Side-chain swaps in a nanobody designed against a DUF503 protein

The starting design is a 119-residue nanobody (VHH) set against a DUF503 domain-containing protein from Actinomycetota. All structures and binding outcomes here are computed predictions, with no assay behind them.

Target sequence: MYTATAVFDLLLPGDSRSLKAKRSYVRPIVAALRRFDVSAAEVGALDLHGRAEIGVAVVAAEAAHAGEVLDSCERLMAGRPEVELLSVRRRWYGDDD

Starting binder sequence: EVQLVESGGGLVQPGGSLRLSCAASGFDFKNTYMSWVRQAPGKGLEWVATIGPYGIFIDYVDSVKGRFTISRDNAKKSLYLQMNSLRAEDTAVYYCAKGKLRFRRFEYRGQGTLVTVSS

Modelled complex:
């Protein structure tokens, strides 16, 4: 069993000036990621209205498949016109790791 | 602190080639999206190309597709732009920038390197 995670560091639009406005950008992103059968949530910068850190996690029988799922998540994030994708940090966990 | 230093600009004839470099420090370069942007004389900033940290995202503005190649070396914390088949319209100051910049927001960029394409 392999587990893989990624954290996407986002810069939100200039009109994201409250936590309520931030949720209007973040909630659709998290929902879209979940369509890849990953666990997805905002995991950092929670008190900042201009930034968001979105985490995903996936389990797979093969490391290559987990990697493909994360690649799909990154393509989705990189293609969104309303936010800037600043960085992506991936981590891997094996059965005996 | 974030530092970005561009180099490799110069004067070149139409059809010529240049390779731009950007030395990066002060941030986690290997996990960071990087872009090239340019500013022609008297014009606003134009996004040119973006490269992701894992090699799955590379994109270019239409006017440079097939002529320009963005690349990176994570060990050297360096970003590159190979520019072939240069045209007069490519004349600009070129900046490297942190982030994926289709949305025209620049948090950090260097001082730029001038590229002049002229007969």
């Amino acid at each position: 069993m392999y587990t893989a995670t990624a954290v996407f560091d986002l810069l939100l639009p200039g009109d994201s000036r409250s936590l309520k406005a931030k949720r209007s950008y973040v909630r659709p992103i998290v929902a879209a990621l979940r369509r890849f059968d990953v666990s997805a949530a905002e995991v950092g910068a929670l008190d900042l209205h201009g930034r968001a850190e979105i985490g995903v996690a996936v389990v797979a029988a093969e490391a290559a498949h987990a990697g493909e799922v994360l690649d799909s998540c990154e393509r989705l994030m990189a293609g969104r016109p309303e936010v800037e994708l600043l960085s992506v940090r991936r981590r891997w966990y094996g059965d005996d790791d | 602190e974030v530092q970005l230093v561009e180099s490799g600009g110069g004067l070149v004839q139409p059809g010529g080639s240049l390779r731009l470099s950007c030395a990066a420090s002060g941030f986690d370069f290997k996990n960071t999206y990087m872009s090239w942007v340019r500013q022609a004389p008297g014009k606003g900033l134009e996004w040119v190309a973006t490269i992701g940290p894992y090699g799955i995202f590379i994109d270019y503005v239409d006017s440079v597709k097939g002529r320009f190649t963005i690349s990176r070396d994570n060990a050297k914390k360096s970003l590159y732009l190979q520019m072939n088949s240069l045209r007069a319209e490519d004349t600009a100051v070129y900046y490297c920038a942190k982030g994926k910049l289709r949305f025209r927001r620049f948090e950090y960029r260097g001082q730029g390197t001038l590229v002049t394409v002229s007969s």

Residues are numbered sequentially along each chain, without an antibody numbering scheme. The binder's three complementarity-determining loops (CDRs) lie across a target strand and the neighboring helix. In CDR1, Asn31 and Tyr33 form backbone hydrogen bonds with the strand at target Val88 and Leu86. In CDR2, Tyr54 meets target Val88 and Arg90, while Ile56 and Phe57 rest on the helix. In CDR3, Lys100, Leu101 and Phe103 gather around target Glu84 and Leu85, and Arg105 reaches target Leu11. Each round makes one swap in the parent, the best binder so far.

Round 1 makes Thr32Tyr, under which predicted affinity for the target goes up. Threonine only grazes target Leu86 and Ser87, whereas the tyrosine ring lies against both. The added packing seems to outweigh losses elsewhere, including a salt bridge from binder Glu107 to target Arg51. This design becomes the parent.

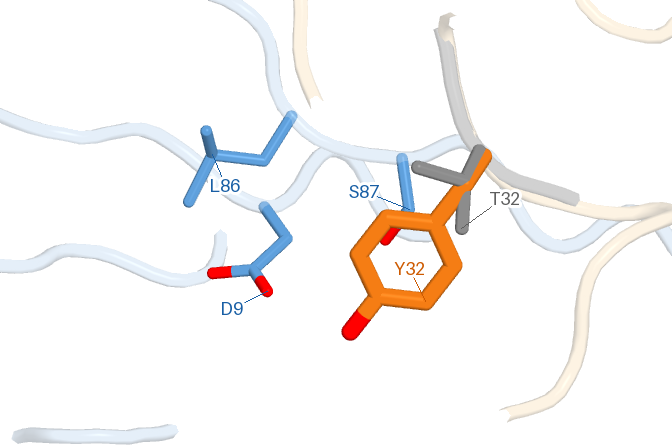
Thr32Tyr beside target Asp9, Leu86 and Ser87, with the old side chain gray, the new one orange and target residues blue. Throughout, dashed lines are the polar contacts of just the one model drawn; a bond that most other predictions lack is treated as absent in the text.

With Pro53Leu in round 2, the binder is predicted to bind far less tightly. Proline makes only glancing contact with target Glu74 and Val88, yet the leucine variant cannot be placed reliably on the target. Proline's constrained backbone may shape CDR2, or leucine may be too bulky here. The parent is retained.

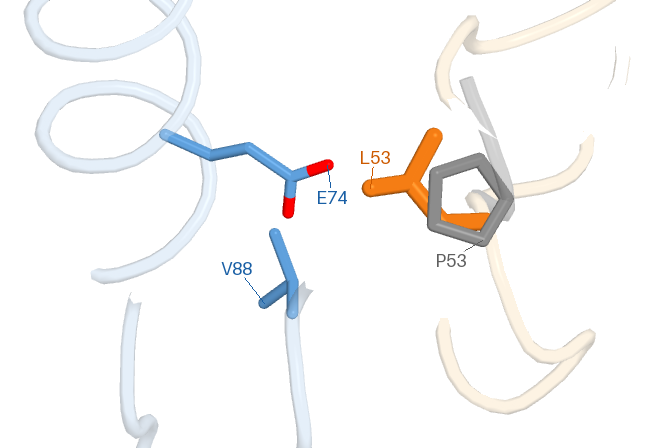
Pro53Leu near target Glu74 and Val88.

In round 3, modeling suggests that Tyr33His greatly loosens binding relative to the parent. Tyrosine hydrogen-bonds to target Glu74 and rests against target Leu85 and Leu86. Histidine, shorter and more polar, probably serves neither role well, though no dependable pose emerges to confirm this. Tyrosine stays.

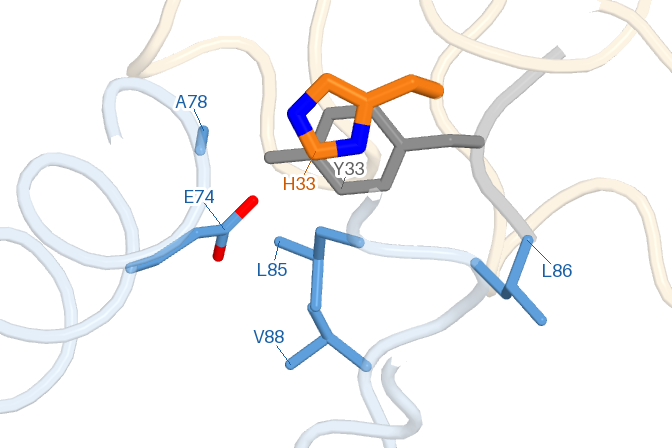
Tyr33His among target Glu74, Ala78, Leu85, Leu86 and Val88.

Under Lys100Ile in round 4, predicted affinity holds about steady. Lysine donates a hydrogen bond to the backbone of target Ala78 and lies along target Glu84 and Leu85. Isoleucine trades these contacts for packing against Ala78, while the backbone bond to Glu84 survives. The exchange appears roughly even, and the swap is not adopted.

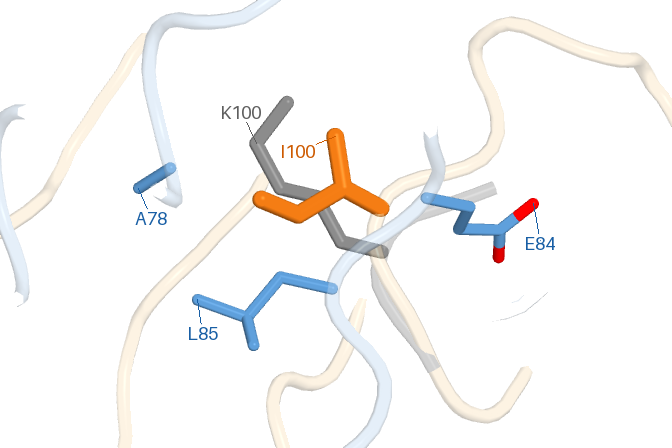
Lys100Ile beside target Ala78, Glu84 and Leu85.

With Phe57Tyr in round 5, the modeled binder appears to bind about as tightly as the parent. Either ring sits on target Ala78, and the added hydroxyl finds no partner on the target. The parent keeps phenylalanine.

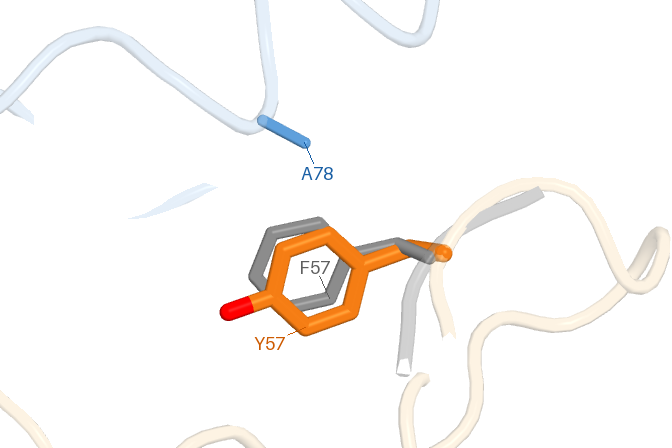
Phe57Tyr next to target Ala78.

Round 6 tries Tyr33Trp, which is predicted to loosen binding sharply. No trustworthy pose is found, so the new contacts are unknown. The larger, rigid indole may not fit where tyrosine sits between target Glu74 and the strand leucines. The swap is discarded.

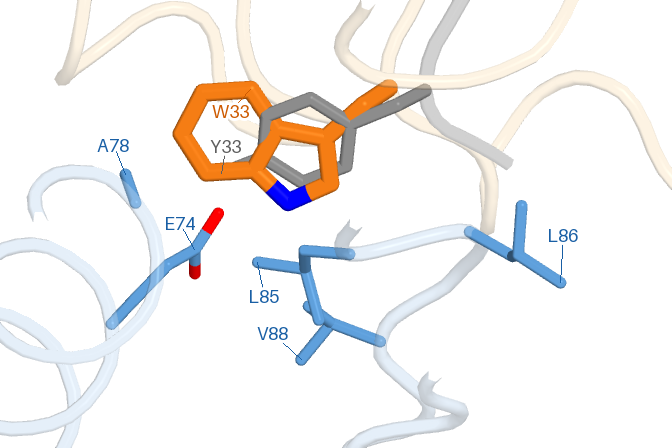
Tyr33Trp among target Glu74, Ala78, Leu85, Leu86 and Val88.

Under Ile56His in round 7, computed affinity falls steeply. Isoleucine nestles against Asp71, Glu74 and Arg75 of the target helix. Although charged at their tips, these residues have carbon stems that an aliphatic group can cover. A flat, polar imidazole presumably does this poorly, but the variant has no reliable pose to inspect. The parent stands.

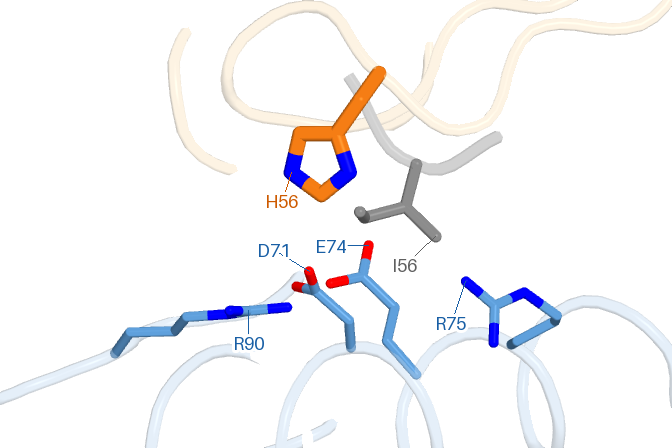
Ile56His near target Asp71, Glu74, Arg75 and Arg90.

With Tyr33Met in round 8, the binder is predicted to bind far more tightly. Methionine gives up the hydrogen bond to target Glu74 but preserves the packing on target Leu85 and Leu86 and the backbone pairing. Elsewhere, binder Pro53 settles onto target Val88 and binder Arg102 engages target Pro81, while binder Lys100 lets go of target Ala78 and Leu85. A flexible, nonpolar chain probably fits this site better than any of the rings tried, letting the surrounding loops reseat. This design becomes the parent.

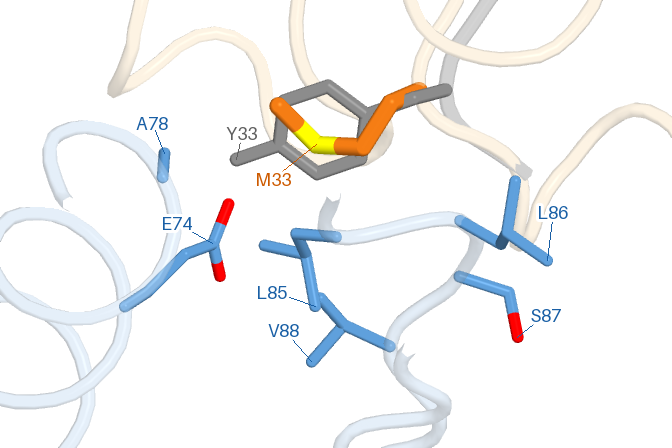
Tyr33Met among target Glu74, Ala78 and Leu85 through Val88.

The modeled complex in round 9 suggests that Lys100Tyr loosens binding. Tyrosine gains packing on target Ala78 and a backbone bond with target Leu85, but the backbone bond to target Glu84 disappears. Binder Arg102 also loses hydrogen bonds to target Pro81 and Glu84, so accommodating the ring seems to disturb CDR3. Lysine is kept.

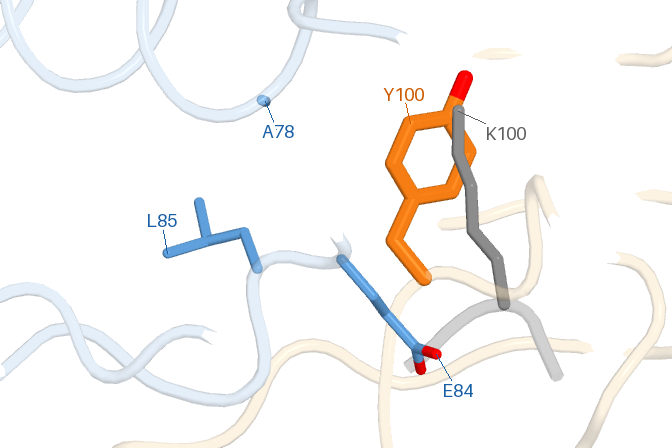
Lys100Tyr beside target Ala78, Glu84 and Leu85.

Under Phe103Leu in round 10, expected affinity drops a long way. Phenylalanine spans a largely nonpolar patch formed by target Leu11, Leu12, Pro13, Val83 and Glu84. Leucine reaches only Val83 and Glu84, which suggests that hydrophobicity is insufficient without the ring's breadth. The parent is unchanged.

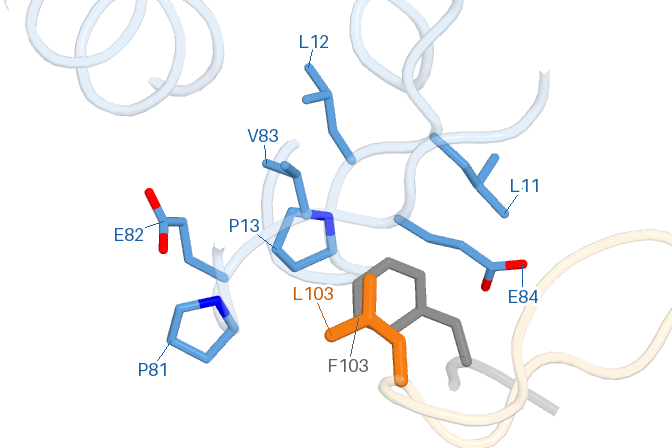
Phe103Leu with target Leu11 through Pro13 and Pro81 through Glu84.

With Phe57Ile in round 11, the modeled binder appears to bind more tightly. Phenylalanine touches only target Ala78, whereas isoleucine also meets target Glu74 and Arg75. The smaller, branched side chain apparently follows the helix surface more closely than a flat ring does. The swap joins Thr32Tyr/Tyr33Met in the new parent.

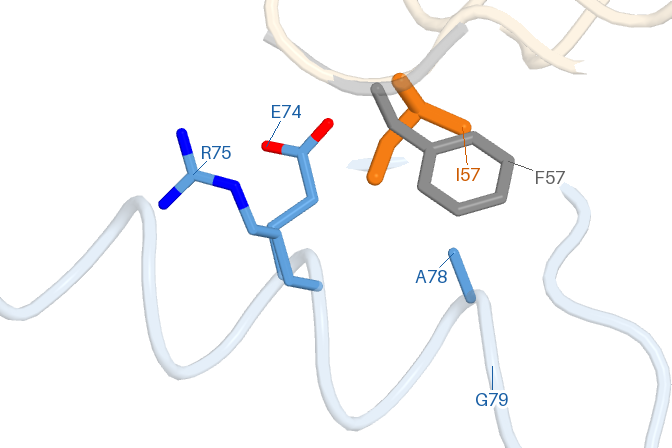
Phe57Ile beside target Glu74, Arg75, Ala78 and Gly79.

Round 12 returns to Lys100Ile, and the modeled complex now suggests looser binding. Isoleucine keeps the backbone bond to target Glu84 but shifts its packing from that residue to target Ala78 and Leu85. These contacts do not readily explain the decline. A swap that is neutral in one parent can be costly in another, and lysine remains.

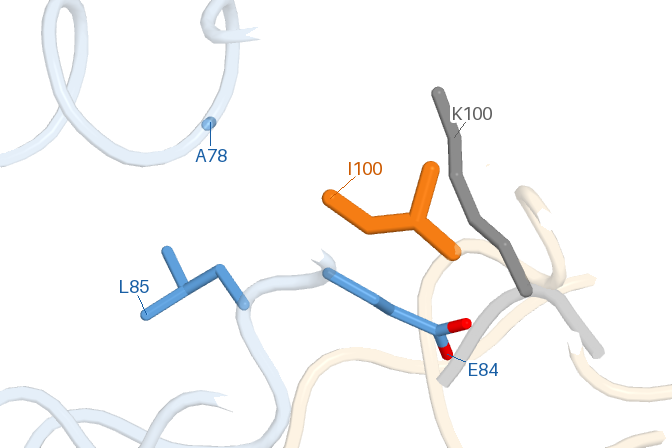
Lys100Ile with target Ala78, Glu84 and Leu85.

Under Tyr32Lys in round 13, predicted affinity goes down sharply. Lysine scarcely reaches target Leu86 and Ser87, which the ring covers, and binder Leu101 and Arg102 lose their backbone bonds to target Glu84. A slender, charged chain seems a poor replacement for a broad packing surface. The swap is dropped.

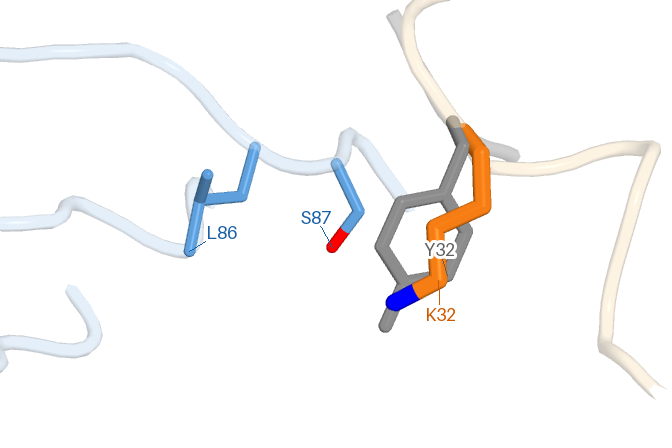
Tyr32Lys beside target Leu86 and Ser87.

With Tyr32Leu in round 14, the binder is expected to bind less tightly. Leucine is nonpolar, but like threonine and lysine it merely brushes target Leu86 and Ser87. Together these variants imply that the position benefits from tyrosine's reach and flat face. The parent keeps it.

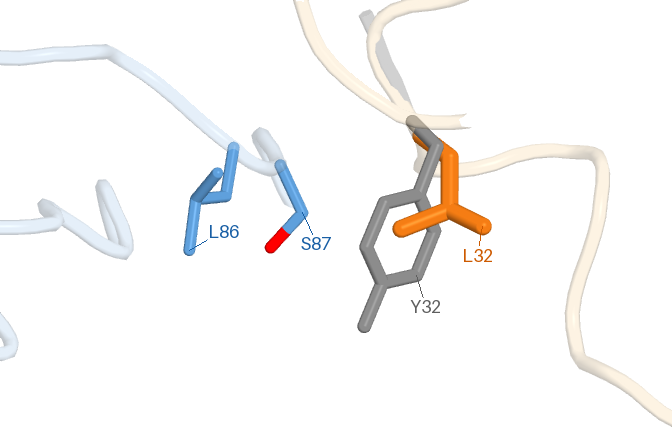
Tyr32Leu beside target Leu86 and Ser87.

In round 15, the modeled complex suggests that Phe103Glu greatly loosens binding. Glutamate makes no lasting contact with the patch that phenylalanine covers, and binder Arg102 loses its hold on target Glu84. A carboxylate is costly to bury and may also be repelled by that target glutamate. Phenylalanine is retained.

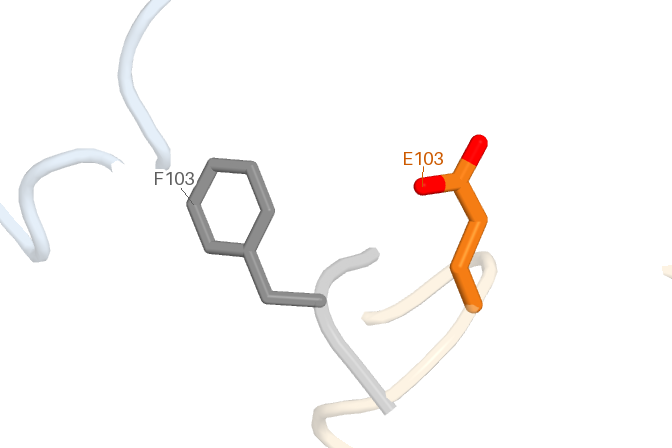
Phe103Glu, with the old binder laid onto the new pose and no target residue close enough to draw.

Round 16 repeats Ile56His on the current parent, and predicted affinity again falls steeply. Histidine hydrogen-bonds to target Asp71 and still touches it, but abandons isoleucine's packing on target Glu74 and Arg75. Binder Tyr54 also loses its bond to the backbone of target Val88. The new polar contact apparently cannot repay these losses, so isoleucine stays.

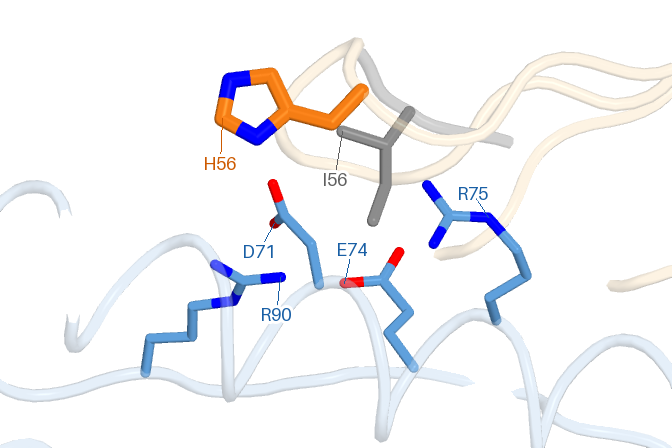
Ile56His with target Asp71, Glu74, Arg75 and Arg90.

With Ile57Val in round 17, the modeled binder appears to bind less tightly. Both side chains touch target Glu74, Arg75 and Ala78, so the contacts alone do not explain the difference. Valine, one carbon smaller, may fill the space less completely. The parent stands.

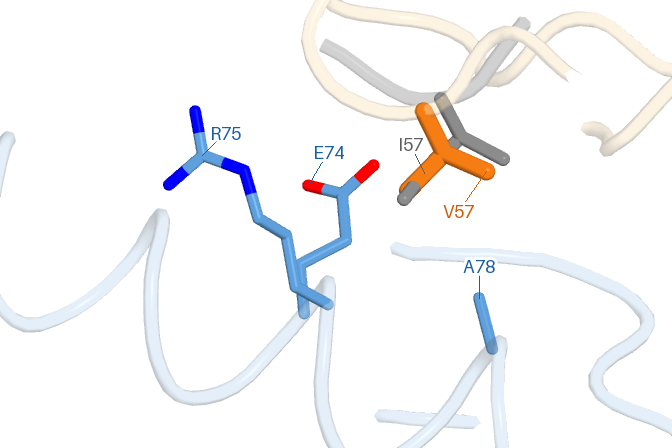
Ile57Val beside target Glu74, Arg75 and Ala78.

In round 18, modeling suggests that Tyr54Gln loosens binding. Tyrosine lies against target Val88 and Arg90 and hydrogen-bonds to the backbone of each. Glutamine retains only the packing on Arg90, probably because its flexible chain cannot hold a polar group where the ring holds its hydroxyl. The swap is set aside.

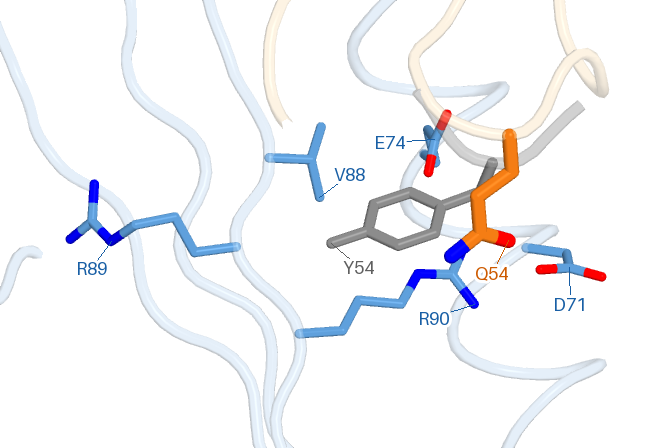
Tyr54Gln near target Asp71, Glu74 and Val88 through Arg90.

Under Arg102Val in round 19, computed affinity goes down. In this parent, arginine donates hydrogen bonds to the backbone of target Arg80 and Val83, while its own backbone bonds to target Glu84. Valine, short and without a side-chain donor, keeps only the packing on Glu84, which plausibly accounts for the loss. Arginine is kept.

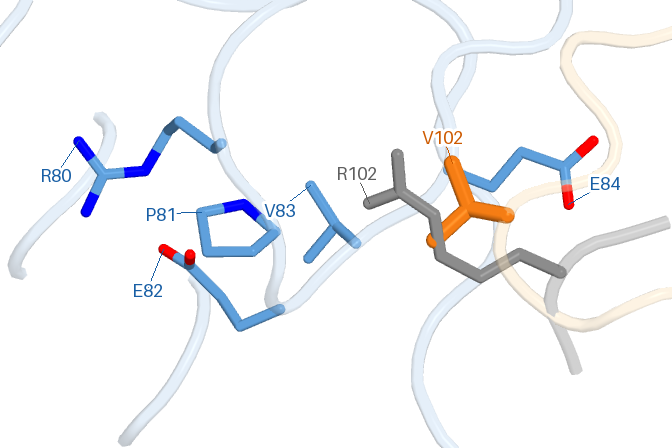
Arg102Val beside target Arg80 through Glu84.

The best design overall is Thr32Tyr/Tyr33Met/Phe57Ile, the parent established in round 11. Its interface is modeled with confidence, and it is predicted to bind far more tightly than the starting design.

Final binder sequence: EVQLVESGGGLVQPGGSLRLSCAASGFDFKNYMMSWVRQAPGKGLEWVATIGPYGIIIDYVDSVKGRFTISRDNAKKSLYLQMNSLRAEDTAVYYCAKGKLRFRRFEYRGQGTLVTVSS

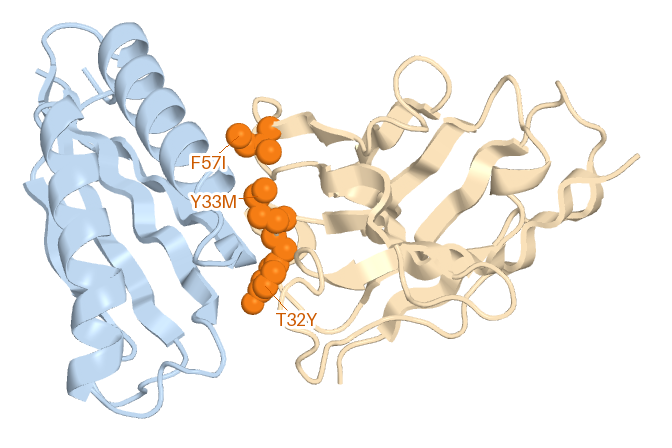
The whole final complex, with the target pale blue, the binder pale orange and the side chains of Thr32Tyr/Tyr33Met/Phe57Ile as orange spheres.

The predictions favor a binder that pairs its backbone with the target strand at Leu86 and Val88 and surrounds that pairing with well-fitted side chains. These are tyrosine at binder position 32, flexible and nonpolar methionine at 33, proline at 53, and tyrosine at 54 to reach the target backbone. Against the target helix, they favor branched, aliphatic isoleucine at binder positions 56 and 57, despite the charges nearby. In CDR3, they favor Lys100 and Arg102 in a loop whose backbone bonds to target Glu84, with the broad ring of binder Phe103 covering the patch around target Leu11 and Val83.

On the binder, the predictions argue against histidine or tryptophan at 33, leucine at 53, histidine at 56, trimming 57 to valine, replacing the long basic chains at 100 and 102 with hydrophobic ones, and removing the rings at 32, 54 or 103. Above all, they favor side chains that match the shape of the target surface, even when that fit costs a hydrogen bond.